# A Minibinder on a DUF3168 Protein: Questions at the Interface

## The target and its site

Q: What is the target?

A: It is a DUF3168 domain-containing protein from Thermoactinomycetaceae, a family of bacteria.

Target sequence: MINLKPQIKQALERNQELVSLLGGNRIYQLTAPNKTEFPRITYFELVNRDAGFADDQSISSHIMFQISIWSDEAKHLSLLGNQIDLSMKSLGFSRIFSTDFYEEDTQIFHRPMRYRKLEVL

Q: What does the site look like?

A: Most of it is strand surface. Greasy and aromatic residues (F44, L46, W70, F97, F101) lie among charged ones (R49, E103, R114, R116), and loops add L30, K35, T99, D100 and D105 at the edges.

Q: What meets it, and how is a change judged?

A: The binder is a 93-residue minibinder that lays strands 2 to 5 against the site. Each mutant carries one or two swaps and is compared with the working design, which at first is the starting design. Structures and binding effects alike come from computation, not from any experiment.

Starting design: MKVIIKNGEELIKFLEKKFGKPIEKNKSPEELIKALDGVKFEILDAFLEESSDSIAYINVALYNLDSSKEYFLVIRVKVEGDKYKITNAKIGQ

Structure prediction before any mutation:
Amino acid sequence: MINLKPQIKQALERNQELVSLLGGNRIYQLTAPNKTEFPRITYFELVNRDAGFADDQSISSHIMFQISIWSDEAKHLSLLGNQIDLSMKSLGFSRIFSTDFYEEDTQIFHRPMRYRKLEVL
Amino acid sequence: MKVIIKNGEELIKFLEKKFGKPIEKNKSPEELIKALDGVKFEILDAFLEESSDSIAYINVALYNLDSSKEYFLVIRVKVEGDKYKITNAKIGQ
């Protein structure tokens, strides 16, 4: 199966405005090592499956990633979100879902963002 | 292996098995999960992401077999001992 994780990591890390807004390379696959580090982003693959067929053979795949924003400041949701959109669009992904949570007990803002790409094989 | 569900209860049973803890839904936003009732969904995948020792998010991707559209579900849970308790949920398509 196609593995796009390295390309996503590189595209996010090479976005200088994103890294500047984060205050460093705070971009983690699956789980961040320090959950009190803000702002930060995490990413993971959620879907990688056959999508289209010609006769009995797969000719494309649906690939879905989630990029999650974690911040103690509300402004980071839109600022980081805009830069994540630019990086993911450069890889051919489209944003298909996003929502916001606020954790009142911990005062943490959380925005899961989901991106999908139809990869033609 | 495909996992097909027909309601929110079957979704919860799948998530309990996958993540190894009971999920209490009595005080959850059941109306959002109830939106899954009466339609066949394939569970594409689910991933639990911890925010802290006490809060986690279950990220679910669903495929509506009747409409051929993807549904997106994020369930916030409180971690209470050996169980999860749903405190919020957001759904989109």
């Amino acid at each position: 199966m196609i593995n796009l994780k390295p390309q996503i990591k590189q595209a996010l890390e090479r976005n200088q405005e994103l890294v500047s807004l984060l205050g460093g390379n705070r971009i983690y696959q699956l789980t961040a090592p320090n959950k009190t580090e803000f702002p930060r982003i995490t990413y993971f693959e959620l879907v990688n499956r056959d999508a289209g067929f010609a006769d009995d053979q797969s000719i494309s795949s649906h690939i879905m990633f989630q990029i999650s924003i974690w911040s103690d400041e509300a402004k980071h949701l839109s600022l980081l979100g805009n830069q994540i959109d630019l990086s993911m669009k450069s890889l051919g992904f489209s944003r298909i879902f996003s929502t916001d949570f606020y954790e009142e007990d911990t005062q943490i803002f959380h925005r899961p963002m989901r991106y999908r790409k139809l990869e033609v094989l | 292996m495909k996992v097909i569900i027909k309601n929110g209860e079957e979704l919860i049973k799948f998530l309990e098995k996958k993540f190894g803890k009971p999920i209490e839904k009595n005080k959850s936003p059941e109306e959002l999960i109830k939106a899954l009732d009466g339609v066949k969904f394939e569970i594409l995948d689910a991933f639990l992401e911890e925010s802290s020792d006490s809060i986690a998010y279950i990220n679910v991707a669903l495929y509506n077999l009747d409409s051929s559209k993807e549904y997106f579900l994020v369930i916030r849970v409180k971690v209470e001992g050996d169980k999860y308790k749903i405190t919020n949920a957001k759904i989109g398509q």

## Strands 2 and 3, with a first look at strand 4

Q: What happens when F47→W on strand 2 is paired with F72→V on strand 4?

A: The mutant ranks worse, and the working design keeps both phenylalanines. F47 touches the target's L30 and F44; W47 keeps these and adds E45 and L46. F72 lies against M64, I96, F97 and R114, but V72 holds only R114 and gains L46. Valine is probably too small to fill the space, though the pair doesn't show which swap costs more.

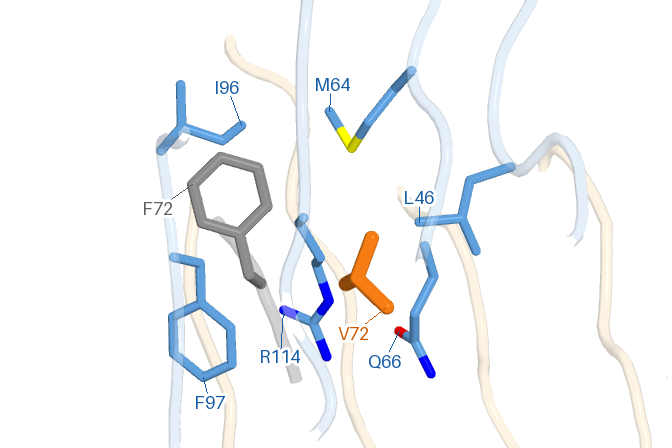
Close-up of F72→V, with the old side chain in gray, the new one in orange and target residues L46, M64, Q66, I96, F97 and R114 in blue. Throughout, dashed lines are the polar contacts of just the one model drawn; the discussion ignores those that don't recur across predictions.

Q: What if E49→I on strand 2 is combined with I55→R on strand 3?

A: Computed binding goes down sharply, so neither swap is kept. E49 hydrogen-bonds to the target's T42 and S68 and rests on W70. I49 touches L30 and F44 instead. R55 keeps I55's contact with E103 and adds a salt bridge to D105. A likely cost is that isoleucine's side chain can't hydrogen-bond, but the two swaps aren't separated.

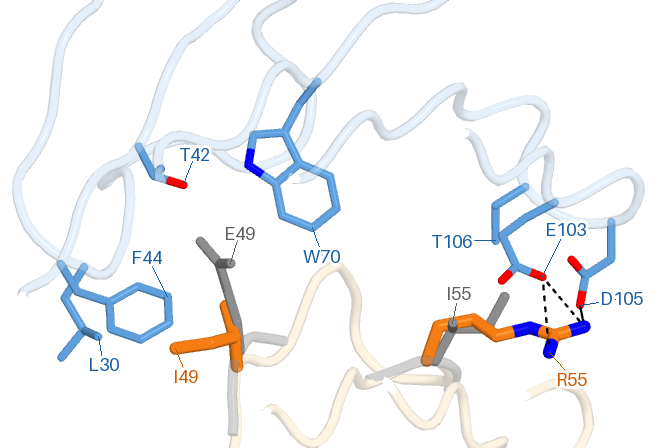
Close-up of E49→I and I55→R near target residues L30, T42, F44, W70, E103, D105 and T106.

Q: In the middle of strand 3, how does Y57→Q fare?

A: It is strongly disfavored by the calculation, and Y57 stays. The tyrosine touches W70, F101, E103 and H110 on the target and hydrogen-bonds to E103. The model can't place Q57 reliably, so its contacts are unknown. As the only swap here, it points to the residue itself: glutamine is polar but lacks the aromatic ring that probably suits W70 and F101.

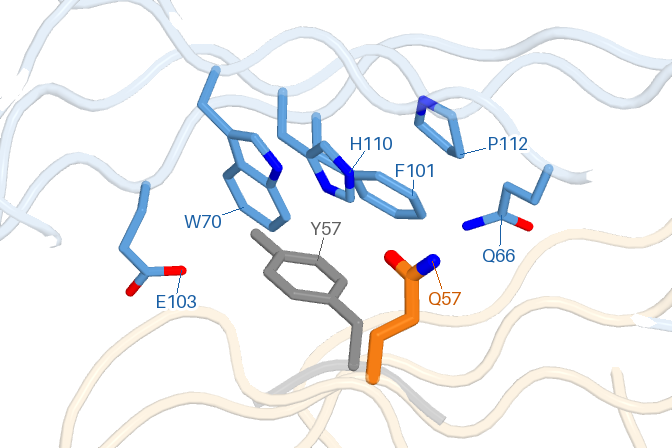
Close-up of Y57→Q near target residues Q66, W70, F101, E103, H110 and P112.

Q: Also on strand 3, what does I55→V do?

A: Almost nothing: the mutant ranks level with the working design, which keeps I55. Both side chains rest against the target's E103. They are similar in size and equally greasy, which probably explains the tie.

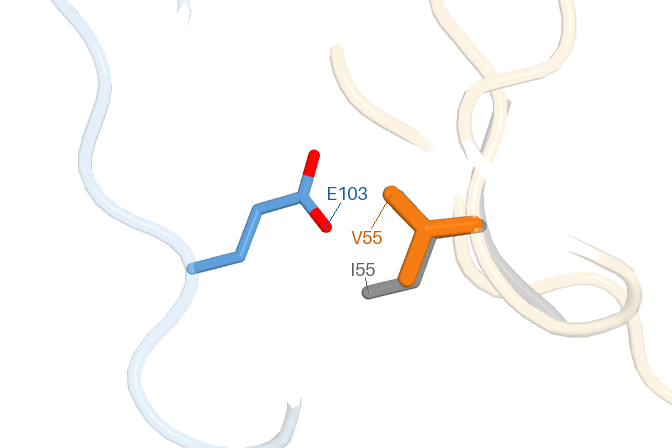
Close-up of I55→V beside target residue E103.

Q: What about E50→L on strand 2 together with Y57→E on strand 3?

A: This mutant ranks far worse and is set aside. E50 forms a salt bridge with the target's K35, which an uncharged leucine can't do. Y57 brings its ring to W70, F101 and H110 and its hydrogen bond to E103. Neither new side chain is placed with confidence. Loss of the ring is again a plausible reason, but the pair can't divide the blame.

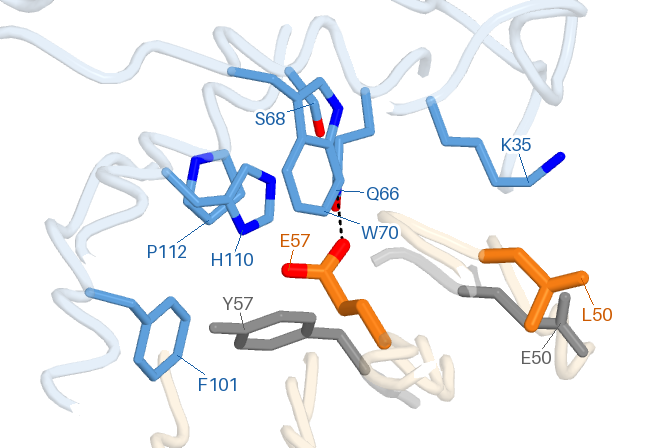
Close-up of Y57→E and E50→L near target residues K35, Q66, S68, W70, F101, H110 and P112.

## Strands 4 and 5, facing F97 and F101

Q: At the rim of the site, on strand 5, what does I91→M change?

A: Computed binding holds steady, and I91 stays. The isoleucine only grazes the target's F97, and so does the methionine. With one greasy side chain replacing another at the fringe, little change is to be expected.

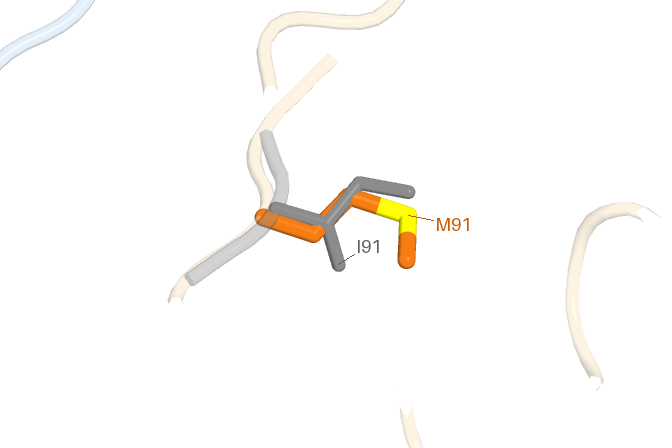
Close-up of I91→M, where no target residue is close enough to be drawn.

Q: What if F72→H on strand 4 comes with I91→F on strand 5?

A: The pair is favored by the calculation, and both swaps join the working design. H72 keeps F72's contacts with M64, I96, F97 and R114 and adds a hydrogen bond to R114. F91 still only brushes F97. Nearby, E70 gains a hydrogen bond to the target's H62, while E50 loses its salt bridge with K35. Histidine may suit this spot by being both aromatic and polar, though the credit belongs to the pair.

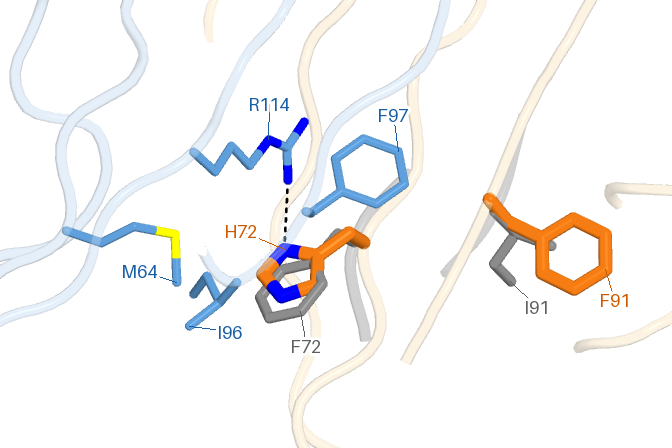
Close-up of F72→H and I91→F near target residues M64, I96, F97 and R114.

Q: Further along strand 4, what does R76→M do?

A: The mutant ranks better, and M76 is carried forward. R76 lies against the target's F101, and its side chain hydrogen-bonds to the backbone of Y102. M76 gives up that bond and keeps F101. The gain belongs to this swap alone; perhaps an uncharged side chain sits more easily against the aromatic F101.

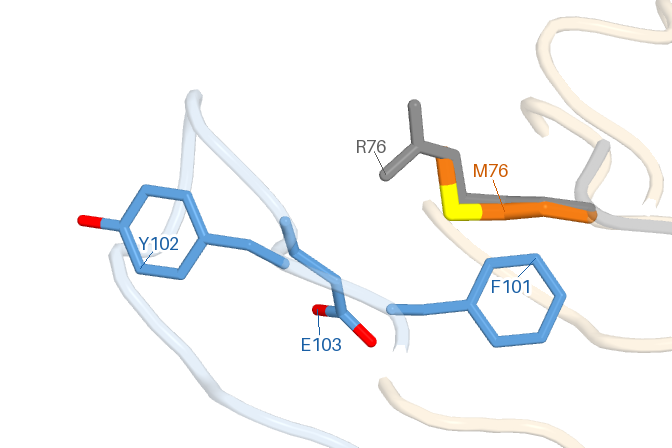
Close-up of R76→M near target residues F101, Y102 and E103.

## From the E103 edge to R114

Q: Can I55→N on strand 3 and M76→Y on strand 4 make more of the E103 edge?

A: The calculation sees no real difference, so I55 and M76 remain. I55 touches only the target's E103; N55 also hydrogen-bonds to E103 and D105. Y76 keeps M76's contact with F101 and adds E103, while S54 picks up a hydrogen bond to D105. The added contacts bring no predicted gain, perhaps because polar groups at an edge can bond to water just as well.

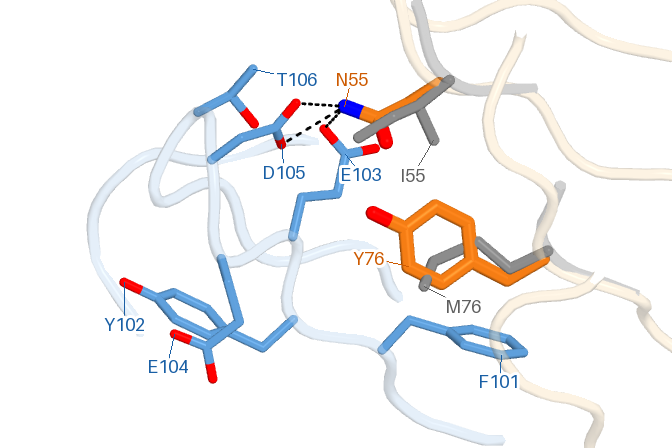
Close-up of M76→Y and I55→N near target residues F101, Y102, E103, E104, D105 and T106.

Q: What follows from D45→G on strand 2 with E70→N on strand 4?

A: The mutant ranks about level, and neither swap is adopted. D45 rests on the target's L46, which G45 only skims. E70 hydrogen-bonds to H62 and forms a salt bridge with R116; N70, without the charge, merely comes near M64, I96 and R116. The lost charge pair may be worth little overall, although a small gain from one swap could hide a small loss from the other.

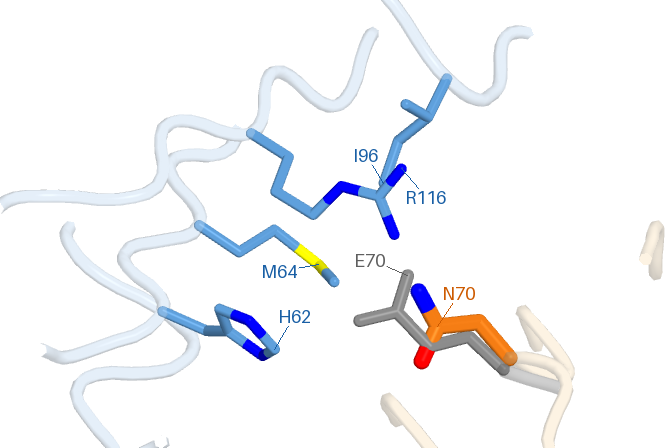
Close-up of E70→N near target residues H62, M64, I96 and R116.

Q: How does Y57→N on strand 3 do alongside V74→A on strand 4?

A: Computed binding drops a long way, and the working design is unchanged. Y57 reaches W70, F101, E103 and H110, whereas N57 keeps only H110, now with a hydrogen bond. V74 touches F101 and P112; A74 trades P112 for F97. The loss of tyrosine's large ring is the likelier reason, though V74→A may add to it.

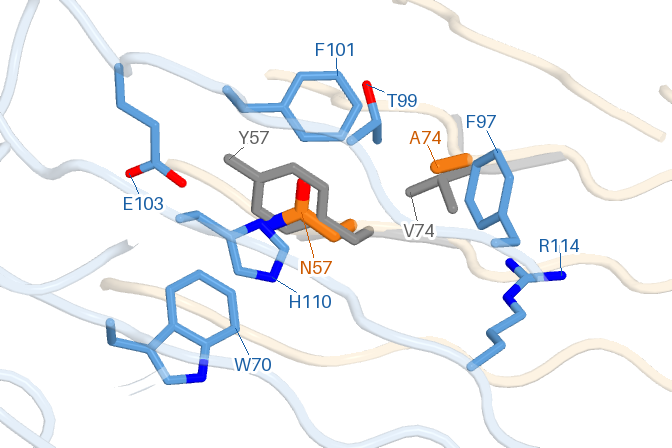
Close-up of Y57→N and V74→A near target residues W70, F97, T99, F101, E103, H110 and R114.

Q: And A46→I on strand 2 with V60→A on strand 3?

A: Computed binding stays where it was, and both original residues are retained. A46 just skims the target's L46, and I46 has no lasting contact. V60 hydrogen-bonds to R114 through its backbone, and A60 does the same. A side-chain swap can leave such a bond intact, which probably helps explain the even result.

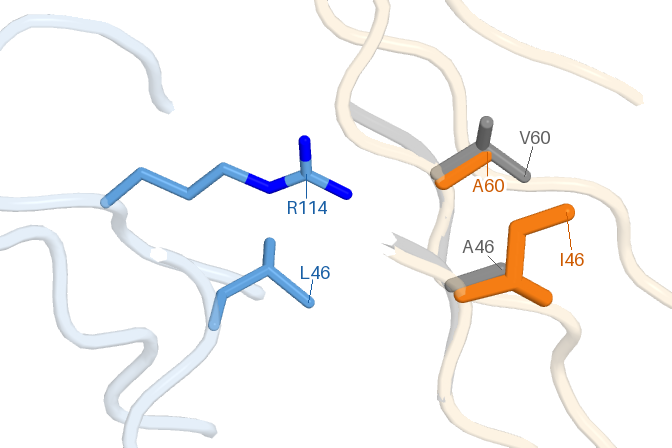
Close-up of V60→A and A46→I near target residues L46 and R114.

Q: Do larger side chains fit, with N59→W on strand 3 and G92→Y on strand 5?

A: The mutant ranks far worse, so N59 and G92 stay. N59 touches the target's F44 and Q66 and hydrogen-bonds to Q66. W59 loses that bond but adds P112 and R114. G92 only grazes F97, while Y92 gains firm contact with F97 and T99. Yet E42 loses its salt bridge with R49, and L44 and D45 lose contacts too. The added bulk may disturb strand 2, but which swap does so is unclear.

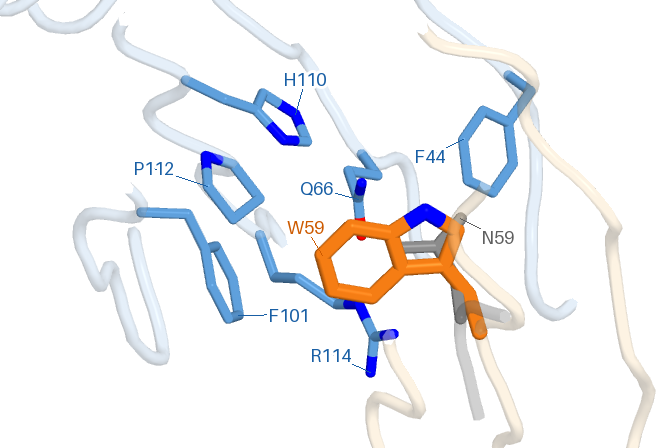
Close-up of N59→W near target residues F44, Q66, F101, H110, P112 and R114.

## Loops, edges and the outer strands

Q: What do K27→S in a loop and A89→Y on strand 5 do, away from the main contacts?

A: They rank better together, and both enter the working design. Neither K27 nor S27 has a lasting contact with the target. A89 has none either, while Y89 just reaches the edge of F101. An aromatic ring near F101 may help, but the contacts explain little of the gain and don't separate the swaps.

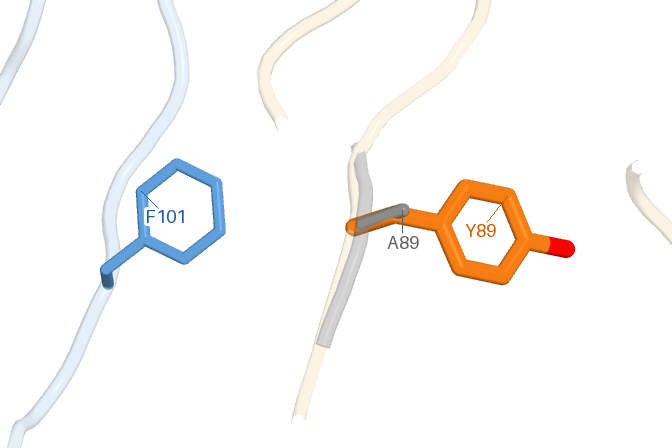
Close-up of A89→Y near target residue F101.

Q: What about D53→P in a loop and N64→D on strand 3?

A: The calculation disfavors this mutant, and the working design stands. None of these side chains, old or new, holds on to the target. E49 even gains a hydrogen bond to S68. The contacts don't explain the drop; proline's stiffness may disturb the loop, but that is only a guess.

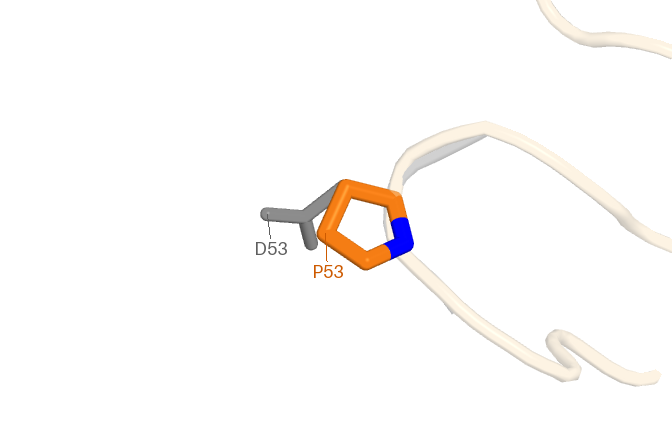
Close-up of D53→P, where no target residue is close enough to be drawn.

Q: How does D45→V on strand 2 work with L73→D on strand 4?

A: Computed binding goes down, and neither swap is kept. V45 still rests on the target's L46, as D45 does, and D73 keeps the backbone hydrogen bond to R114 that L73 makes. The losses are next door: N59 no longer touches F44 or Q66, and A61 leaves L46. A slight shift of strand 3 could be the cause, with either swap behind it.

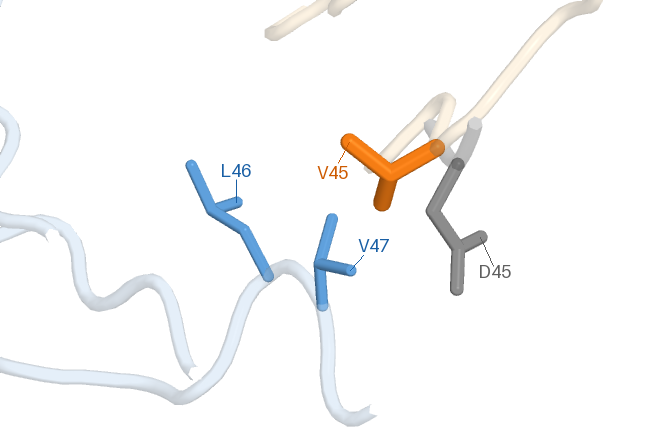
Close-up of D45→V near target residues L46 and V47.

Q: Can glutamine serve at two greasy contacts, with F47→Q on strand 2 and M76→Q on strand 4?

A: The mutant ranks much the same, and F47 and M76 stay. Q47 still touches the target's L30 and F44, and Q76 still touches F101. Glutamine is uncharged and probably long enough to preserve both contacts.

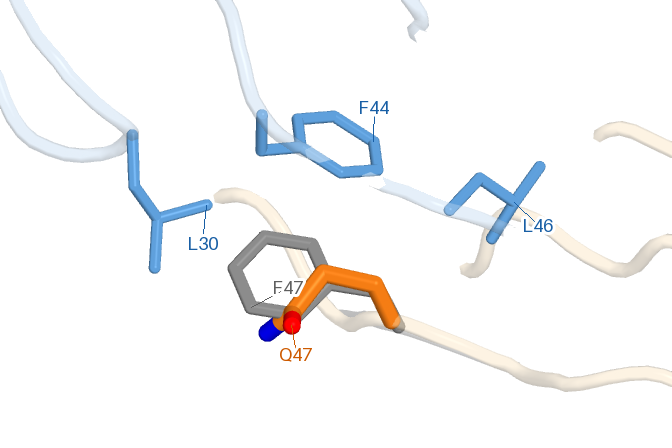
Close-up of F47→Q near target residues L30, F44 and L46.

Q: Finally, what does E70→Y do on strand 4?

A: Nothing notable: computed binding is about even, and E70 remains. The glutamate hydrogen-bonds to H62 and pairs with R116 on the target. Y70 has neither bond and only comes near R49, H62 and M64. As a lone swap, it suggests that E70's polar bonds are not essential to the prediction.

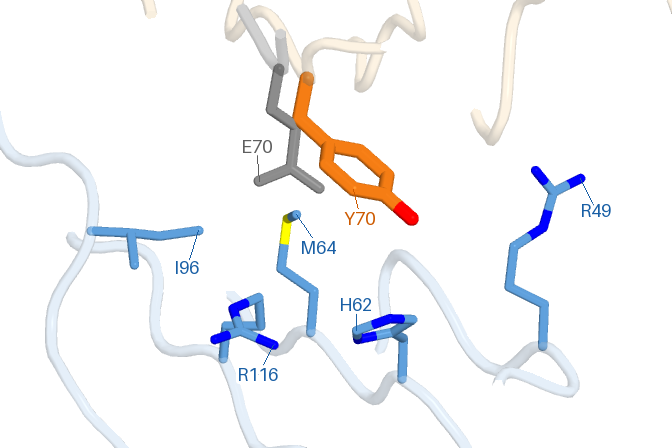
Close-up of E70→Y near target residues R49, H62, M64, I96 and R116.

## What this target wants from a binder

Q: Which design ends up best?

A: It is the starting design with K27→S, F72→H, R76→M, A89→Y and I91→F, and it ranks far better than the start by computation.

Final design: MKVIIKNGEELIKFLEKKFGKPIEKNSSPEELIKALDGVKFEILDAFLEESSDSIAYINVALYNLDSSKEYHLVIMVKVEGDKYKITNYKFGQ

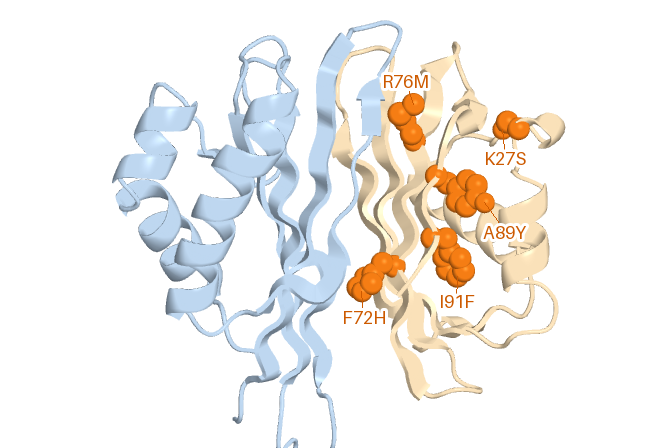
The whole final complex, with the target in pale blue, the binder in pale orange and the side chains that differ from the start as orange spheres.

Q: What do the predictions favor?

A: Above all, they favor a tyrosine at 57, where the ring meets W70, F101 and H110 and a hydrogen bond reaches E103. Every mutant that replaces it, with Q, E or N, ranks far worse, and Q does so alone. At 72, facing M64, I96, F97 and R114, an aromatic side chain that can also hydrogen-bond looks best, and small valine looks poor, though both were tested in pairs. Against F101, position 76 favors an uncharged side chain: M ranks above R, while Y and Q do about as well as M in paired mutants.

Q: Where is there room to vary, and what is best avoided?

A: Position 55 tolerates valine, and apparently asparagine. Position 70 tolerates tyrosine, and apparently asparagine, despite the lost salt bridge with R116. Glutamine also seems acceptable at 47. The predictions advise against losing the ring at 57. They also urge caution with E49→I, with bulk at 59 and 92, and with the pairs D53→P with N64→D and D45→V with L73→D, where the harmful swap isn't isolated. New contacts alone are a poor guide, since several mutants gain them without ranking better.